User: The target is the flagellum biosynthesis protein FlbT from a Rhodospirillales bacterium.
Target sequence: MVPTWRKGTFMALLIHLKKGRKIIINGAVLENASGRTASFLMCNEAELLRGEDVLPPDDALTPAGRVYYALQCLYLFPDRRPVYAAAFDALIEAFGCAAPSTAPLVARIRAAVAEGRYYDALKTTRQLIQHEAWMASALAAQASCANGVPGHEHLAEAEAFD
Starting minibinder: QLKYPVSEIIYLARLLAFRKNAPIRITFDGNTIRIELEWRDENGDIIIMIIEIRLGDNPRLRIRVYRRRAQ

Predicted complex (target, then binder):
């Protein structure tokens, strides 16, 4: 339900942050270093992303992950938005070319970005990451069908994606 | 008929190779694209996956998996 201030009339937002969790507000990373849940009242508009929705740069290693990371930066850092928008444009175009089956998701992400709905674009791009992971896992599942005899190679034939 | 374009099958194979930290080899003999991946599973067994994409008027996808037991 965050953020809620995009309606043009700001309403204060109550934020609960469990111990050790992080939140990003206008590009500043805040971590709850106390031993208990902290609560904050956000009294004016800001670009906010909860730590569980943040993709660290070290985890942005797949094509869909790189799209998400560029979009995350585009959202969180409005002062640098043209730089991150250019990176996003290049990455989403390359992704769409590599994975045409994802065209409906790619189109939704691009439309949300074009309309300035960056948080909605991030949510849709998370679906793209989930789809990417599911496809890789489905392909890997072919390996679990192999029959094993100790000390021998085994042929297992599987029809996948057909 | 292939469910996915050839380029997307190659993309998925490269993604799997990345996730498994596996070497990948792609060759083409003029008719068939052959993709070979090799990695170790959780038991240390060697998994070899071979993805073959036959091109032409009747394209086909075939996936073969080999397992060699770890010592």
């Amino acid at each position: 339900m965050v953020p809620t201030w995009r309606k043009g009339t700001f309403m204060a937002l109550l934020i609960h942050l469990k111990k050790g969790r992080k939140i990003i507000i206008n590009g500043a990373v805040l971590e709850n270093a106390s031993g208990r849940t902290a609560s904050f009242l956000m009294c004016n508009e800001a670009e906010l992303l909860r730590g569980e929705d943040v993709l660290p740069p070290d985890d942005a290693l797949t094509p869909a992950g790189r799209v998400y990371y560029a979009l995350q930066c585009l959202y969180l850092f409005p002062d640098r938005r043209p730089v991150y928008a250019a990176a996003f444009d290049a990455l989403i175009e390359a992704f769409g070319c590599a994975a045409p089956s994802t065209a409906p998701l790619v189109a939704r992400i691009r439309a949300a970005v074009a309309e300035g709905r960056y948080y909605d674009a991030l949510k849709t791009t998370r679906q793209l990451i989930q789809h990417e992971a599911w496809m890789a896992s489905a392909l890997a599942a072919q390996a679990s069908c192999a029959n094993g005899v100790p000390g021998h190679e085994h042929l297992a034939e599987a029809e996948a994606f057909d | 008929q292939l469910k996915y374009p050839v380029s997307e099958i190659i993309y998925l194979a490269r993604l799997l190779a990345f996730r498994k930290n596996a070497p990948i080899r792609i060759t083409f003999d003029g008719n068939t694209i052959r993709i070979e991946l090799e990695w170790r599973d959780e038991n240390g067994d060697i998994i070899i996956m071979i993805i073959e994409i036959r091109l032409g008027d009747n394209p086909r996808l075939r996936i073969r998996v080999y397992r060699r037991r770890a010592q």
All structures and binding outcomes here are computed, not measured.

Before I order the binder mutant Y4→L/L15→V, does it hurt binding?

Model: No, it's predicted to help, and becomes the template. Loop residue L4 keeps target M135, gives up S101 and forms a backbone hydrogen bond with F161. In helix 1, V15 keeps target E132 and A136 but loses T62. The binder resettles, bringing its L2 against target L139 and Q142. Smaller side chains may allow this fit, though neither swap is isolated.

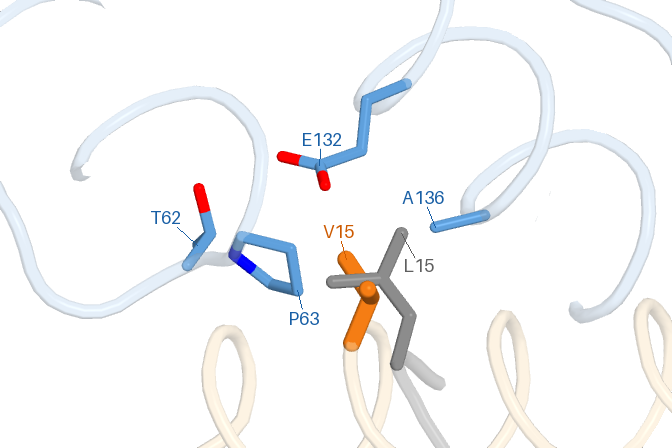
L15→V near target T62, E132 and A136, with the old side chain gray, the new one orange and target residues blue. In every panel, a dashed line is a polar contact in that particular model; the text goes by what most predictions agree on, which may be fewer bonds.

User: Would F18→I/I47→W tighten or loosen the grip?

Model: Tighten it, in the prediction, so both swaps carry forward. I18 in helix 1 meets target L61 and T62 just as phenylalanine does, while position 47 in strand 3 makes no lasting contact either way. The contacts don't explain the gain.

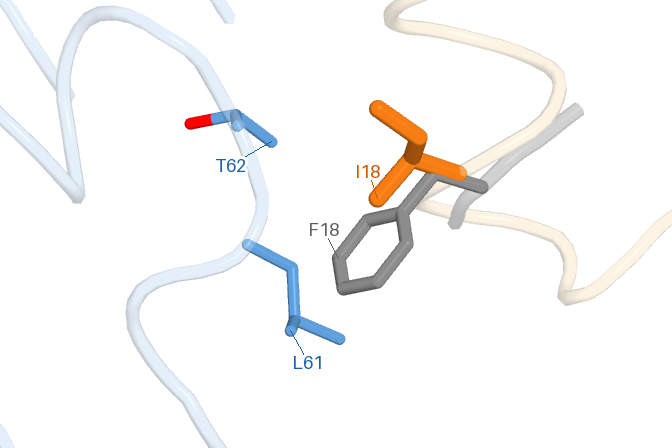
F18→I beside target L61 and T62.

User: True or false: with L2→I/V65→L, the binder binds less well than the template.

Model: False; predicted binding is about equal, and the template stays. I2 keeps leucine's contacts with target L139 and Q142. As the binder shifts, position 65 in strand 4 trades contact with target A143 for a backbone hydrogen bond to A146.

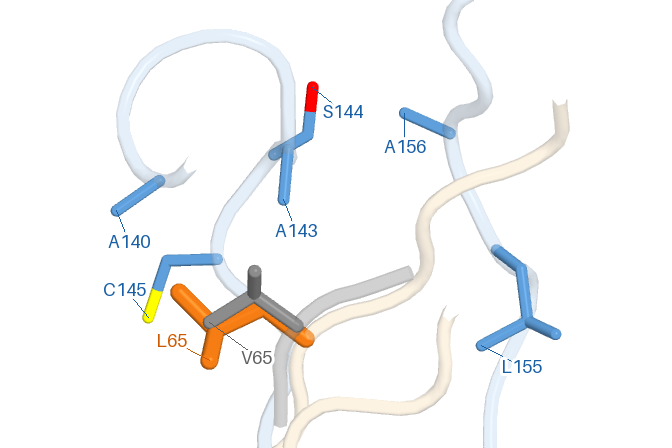
V65→L near target A143, S144 and L155.

User: Does P5→K/I9→V gain or lose affinity?

Model: It loses predicted affinity and is dropped. Loop residue P5 grazes target P100, whereas lysine makes no lasting contact. In helix 1, both I9 and V9 brush target L139. Losing proline's rigidity or a little hydrophobic bulk could be responsible.

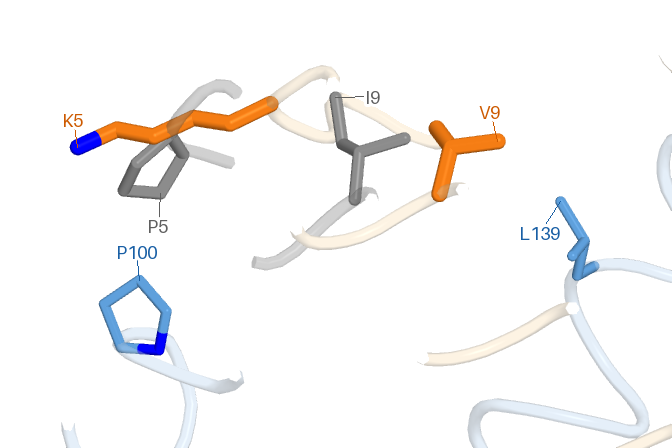
P5→K and I9→V with target P100 and L139.

User: How would L2→H/M49→H change engagement with the target?

Model: Modelled engagement is essentially unchanged, so the template stands. H2 loses target L139 and Q142, and H49 in strand 3 keeps A140 but loses L139. These hydrophobic contacts appear dispensable here.

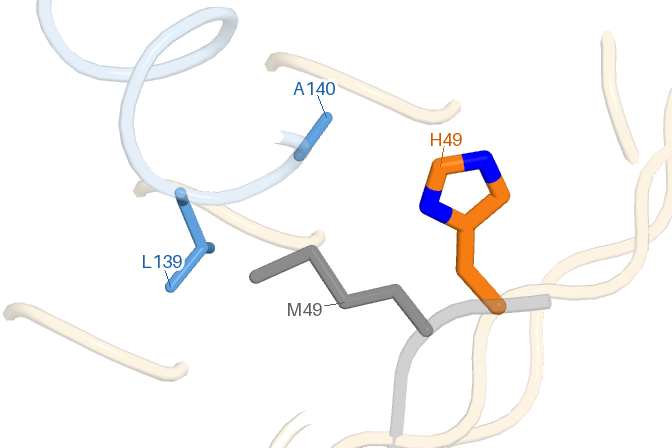
M49→H near target L139 and A140.

User: Does I63→V make the binder stickier?

Model: Yes, it's predicted to be stickier, and becomes the template. In strand 4, isoleucine touches target A143, while valine touches Q142 as well. Binder R19 also gains hydrogen bonds to target S137 and the A133 backbone. One carbon fewer may let the strand sit more snugly against the target helix.

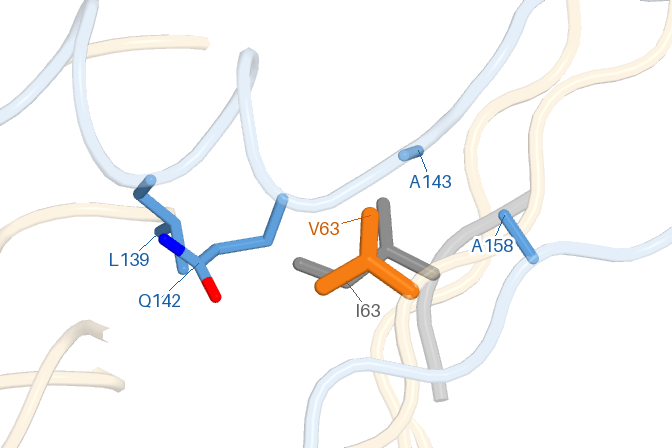
I63→V beside target Q142 and A143.

User: Before I order M49→F/L61→F, does it hurt binding?

Model: Yes, predicted binding suffers, so we keep the template. F49 retains methionine's contact with target A140. In strand 4, binder L61 only skims target L139, A160 and F161, whereas F61 presses against L139, Q142 and A158. The binder moves, and its R64 loses target E157. The rigid rings may be too bulky, despite the firmer contact.

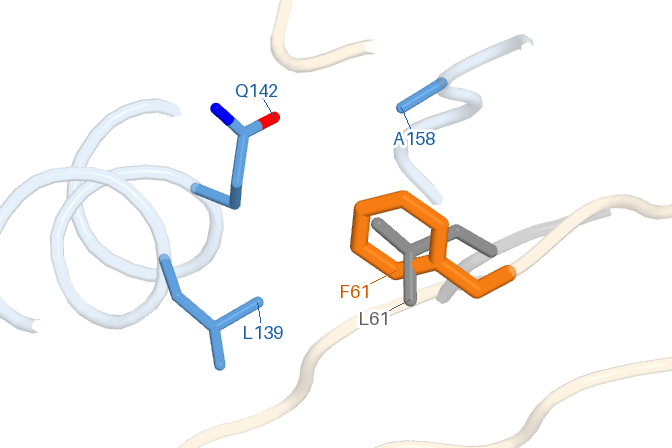
L61→F near target L139, Q142 and A158, with the old binder overlaid on the new pose.

User: Would Q1→M/R19→Y tighten or loosen the grip?

Model: Likely neither, by the prediction, and neither swap is kept. Position 1 moves from target F161 to Q142. In helix 1, Y19 gives up arginine's hydrogen bonds to target A133 and S137, but lies against T62, A133 and A136. The ring's packing may offset the lost bonds.

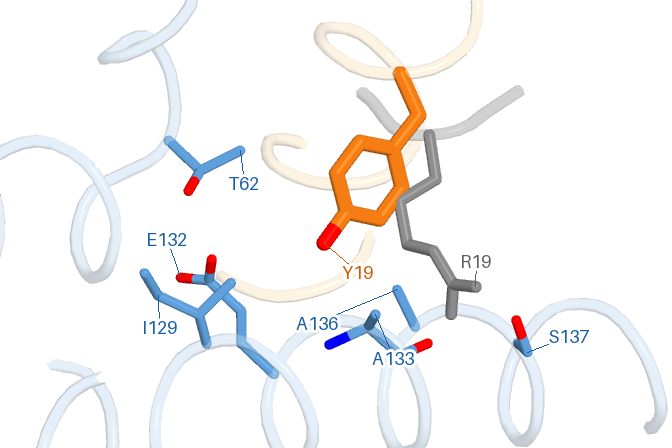
R19→Y among target T62, A133, A136 and S137.

User: True or false: with E8→K/R68→N, the binder binds less well than the template.

Model: True; predicted binding is far weaker, and the mutant is discarded. E8 in helix 1 nestles against target A99, P100 and S101, hydrogen bonding to both the backbone and side chain of S101. Lysine cannot accept such bonds and only grazes the area. Position 68 in strand 4 has only glancing contacts either way. The binder shifts, and its L2 and L4 lose contacts. Losing E8 is the likelier cause, though it isn't tested alone.

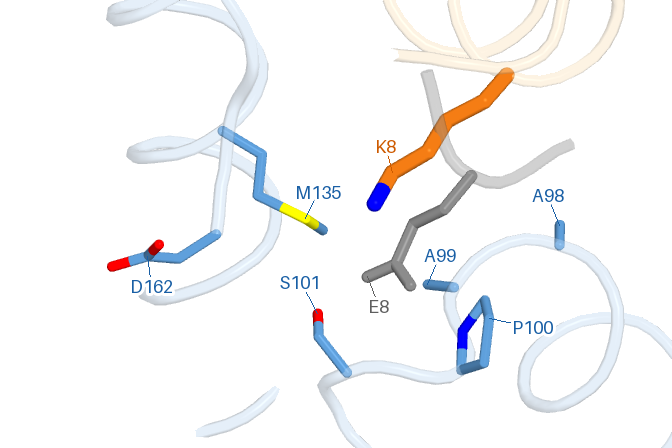
E8→K near target A99, P100 and S101.

User: Does Q1→N gain or lose affinity?

Model: Neither; computed affinity is conserved, and the template stays. The shorter amide loses target F161. As the binder shifts, its L2 leaves target A138 and L139, and its L4 leaves M135. The previous mutant loses those same L2 and L4 contacts, so they probably don't explain its large drop.

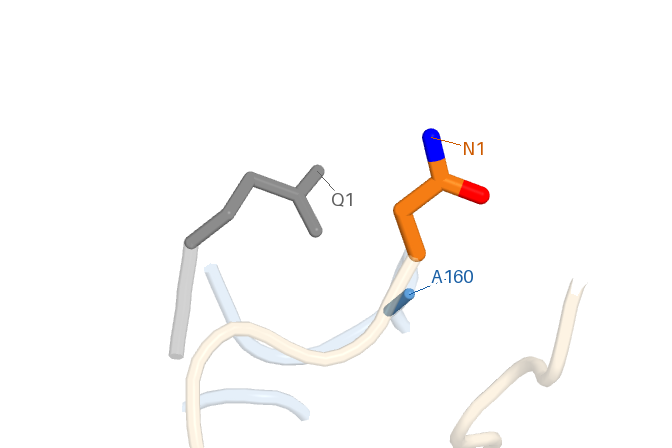
Q1→N near target A160, with the old binder overlaid on the new pose.

User: How would S7→V/V65→L change engagement?

Model: It strengthens predicted engagement, making this the template. In helix 1, S7 only brushes target A98, while V7 rests against P100, a good nonpolar partner for valine. L65 trades firm contact with target A143 for light touches on A143, H154 and L155. V65→L is neutral alongside L2→I, which points toward V7, but that comparison uses an earlier template.

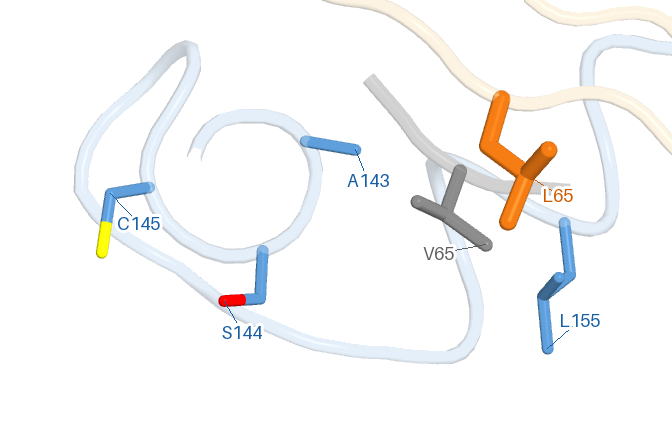
V65→L near target A143 and L155.

User: Does K20→Y/R62→N make the binder stickier?

Model: No, it's about equally sticky in the prediction, and isn't adopted. Y20 in helix 1 just reaches target A140, where lysine has no stable contact. Neither arginine nor asparagine at position 62 in strand 4 holds the target, so these two positive charges seem unnecessary.

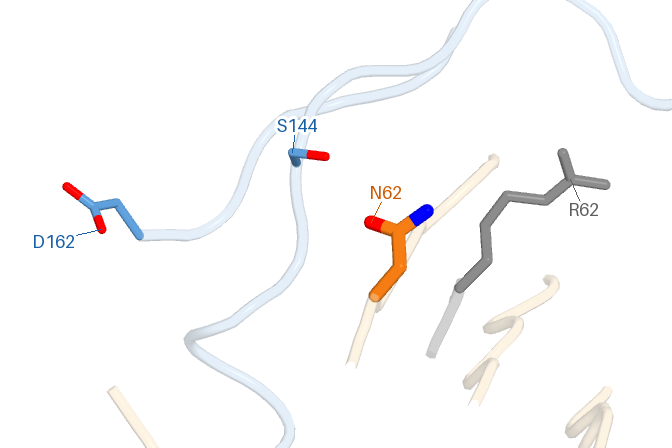
R62→N with target S144 and D162.

User: Before I order L16→I/E36→M, does it hurt binding?

Model: No, it's predicted to be essentially neutral, leaving the template as is. I16 in helix 1 covers target A136, L139 and A140 just as leucine does, so this nonpolar patch seems to accept either shape. M36 in strand 2 adds only a faint touch on target A158. The binder shifts, and its L2 loses target Q142.

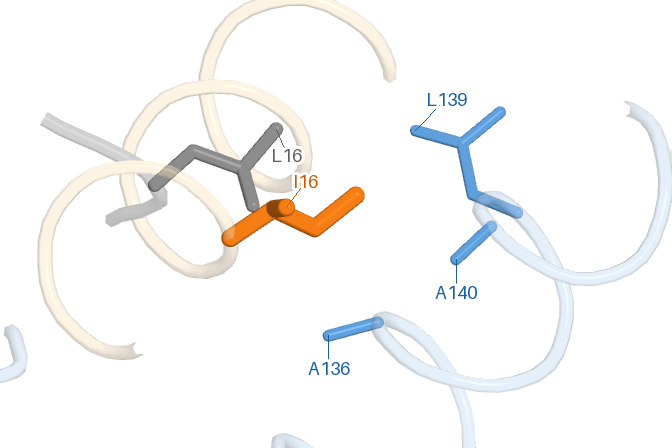
L16→I against target A136, L139 and A140.

User: Would R60→N tighten or loosen the grip?

Model: Neither is predicted, so R60 stays. This strand 4 position makes no sustained target contact with either side chain. Binder Y66 picks up target E159, without evident benefit.

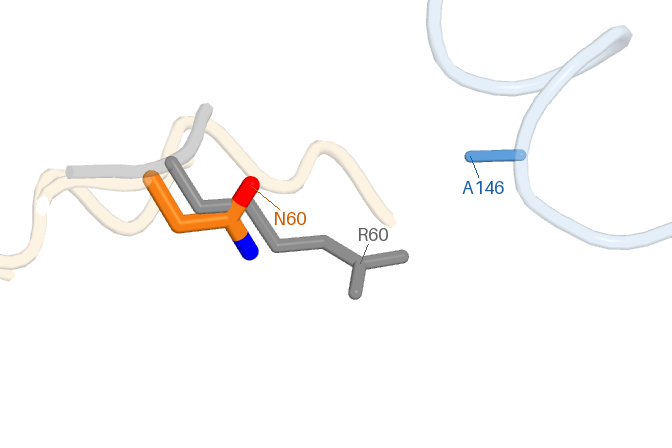
R60→N with target A146.

User: True or false: with Y11→M, the binder binds less well than the template.

Model: False; it's expected to bind about as well, and the template is unchanged. In helix 1, methionine keeps target P63, F95, A98 and A99 but loses tyrosine's contact and hydrogen bond with E132. Filling this hydrophobic site may matter more than that bond, although new contacts from binder P5, V7 and E8 could compensate.

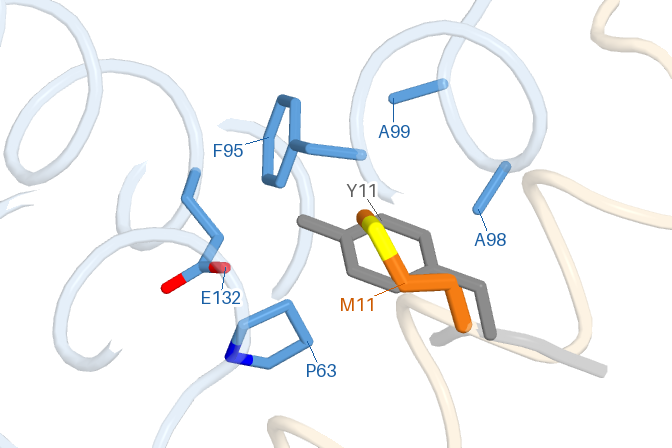
Y11→M among target P63, F95, A98, A99 and E132.

User: Does R34→I/Y66→L gain or lose affinity?

Model: Neither; modelled affinity holds, and the swaps aren't kept. Position 34 in strand 2 has no persistent target contact before or after. In strand 4, L66 exchanges tyrosine's contact with target A158 for one with A156, suggesting the ring is optional.

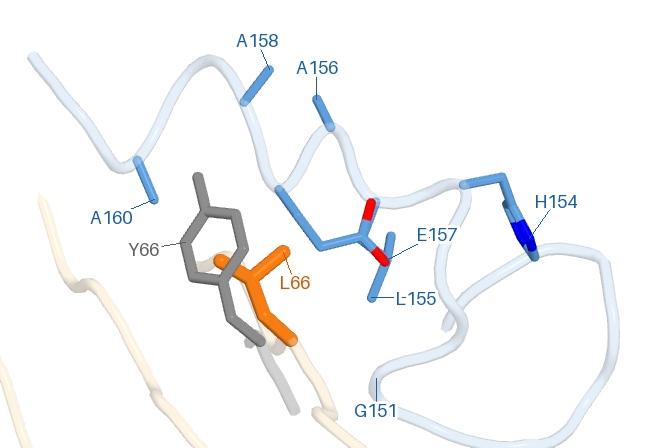
Y66→L near target A156 and A158.

User: Which design is best overall, and what does this target want?

Model: The best carries Y4→L/S7→V/L15→V/F18→I/I47→W/I63→V/V65→L. It's predicted to bind far better than the start, with a confidently modelled interface.

Its sequence: QLKLPVVEIIYLARVLAIRKNAPIRITFDGNTIRIELEWRDENGDIWIMIIEIRLGDNPRLRVRLYRRRAQ

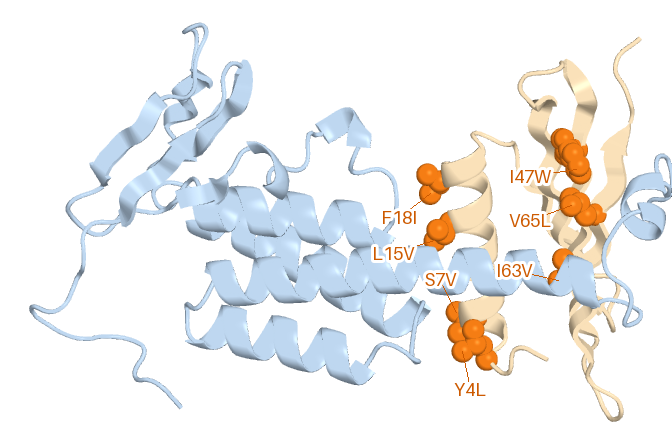
The final complex, with the target pale blue, the binder pale orange and changed side chains as orange spheres.

The predictions favor a mostly hydrophobic helix 1 with one polar anchor, E8, hydrogen bonded to target S101. Beside it, binder V7 meets target P100, and tyrosine or methionine at 11 fills the site around target P63 and F95. Aliphatic side chains at binder positions 4, 9, 12, 15 and 16 cover the target helix from E132 to A140, while binder I18 meets target L61 and T62.

In the sheet, the predictions favor a compact valine at 63 against target Q142 and A143, the only gain traced to a single swap. Binder M49 and I51 meet target A140 and L139, and binder W47 reaches target L155 in this design. Binder positions 1, 2, 19, 20, 34, 36, 60, 62 and 66 tolerate the swaps tried.

The predictions disfavor E8→K/R68→N most strongly, and also M49→F/L61→F and P5→K/I9→V. Since these come in pairs, the cautious course is to keep E8, P5 and I9, and avoid adding aromatic bulk at 49 and 61.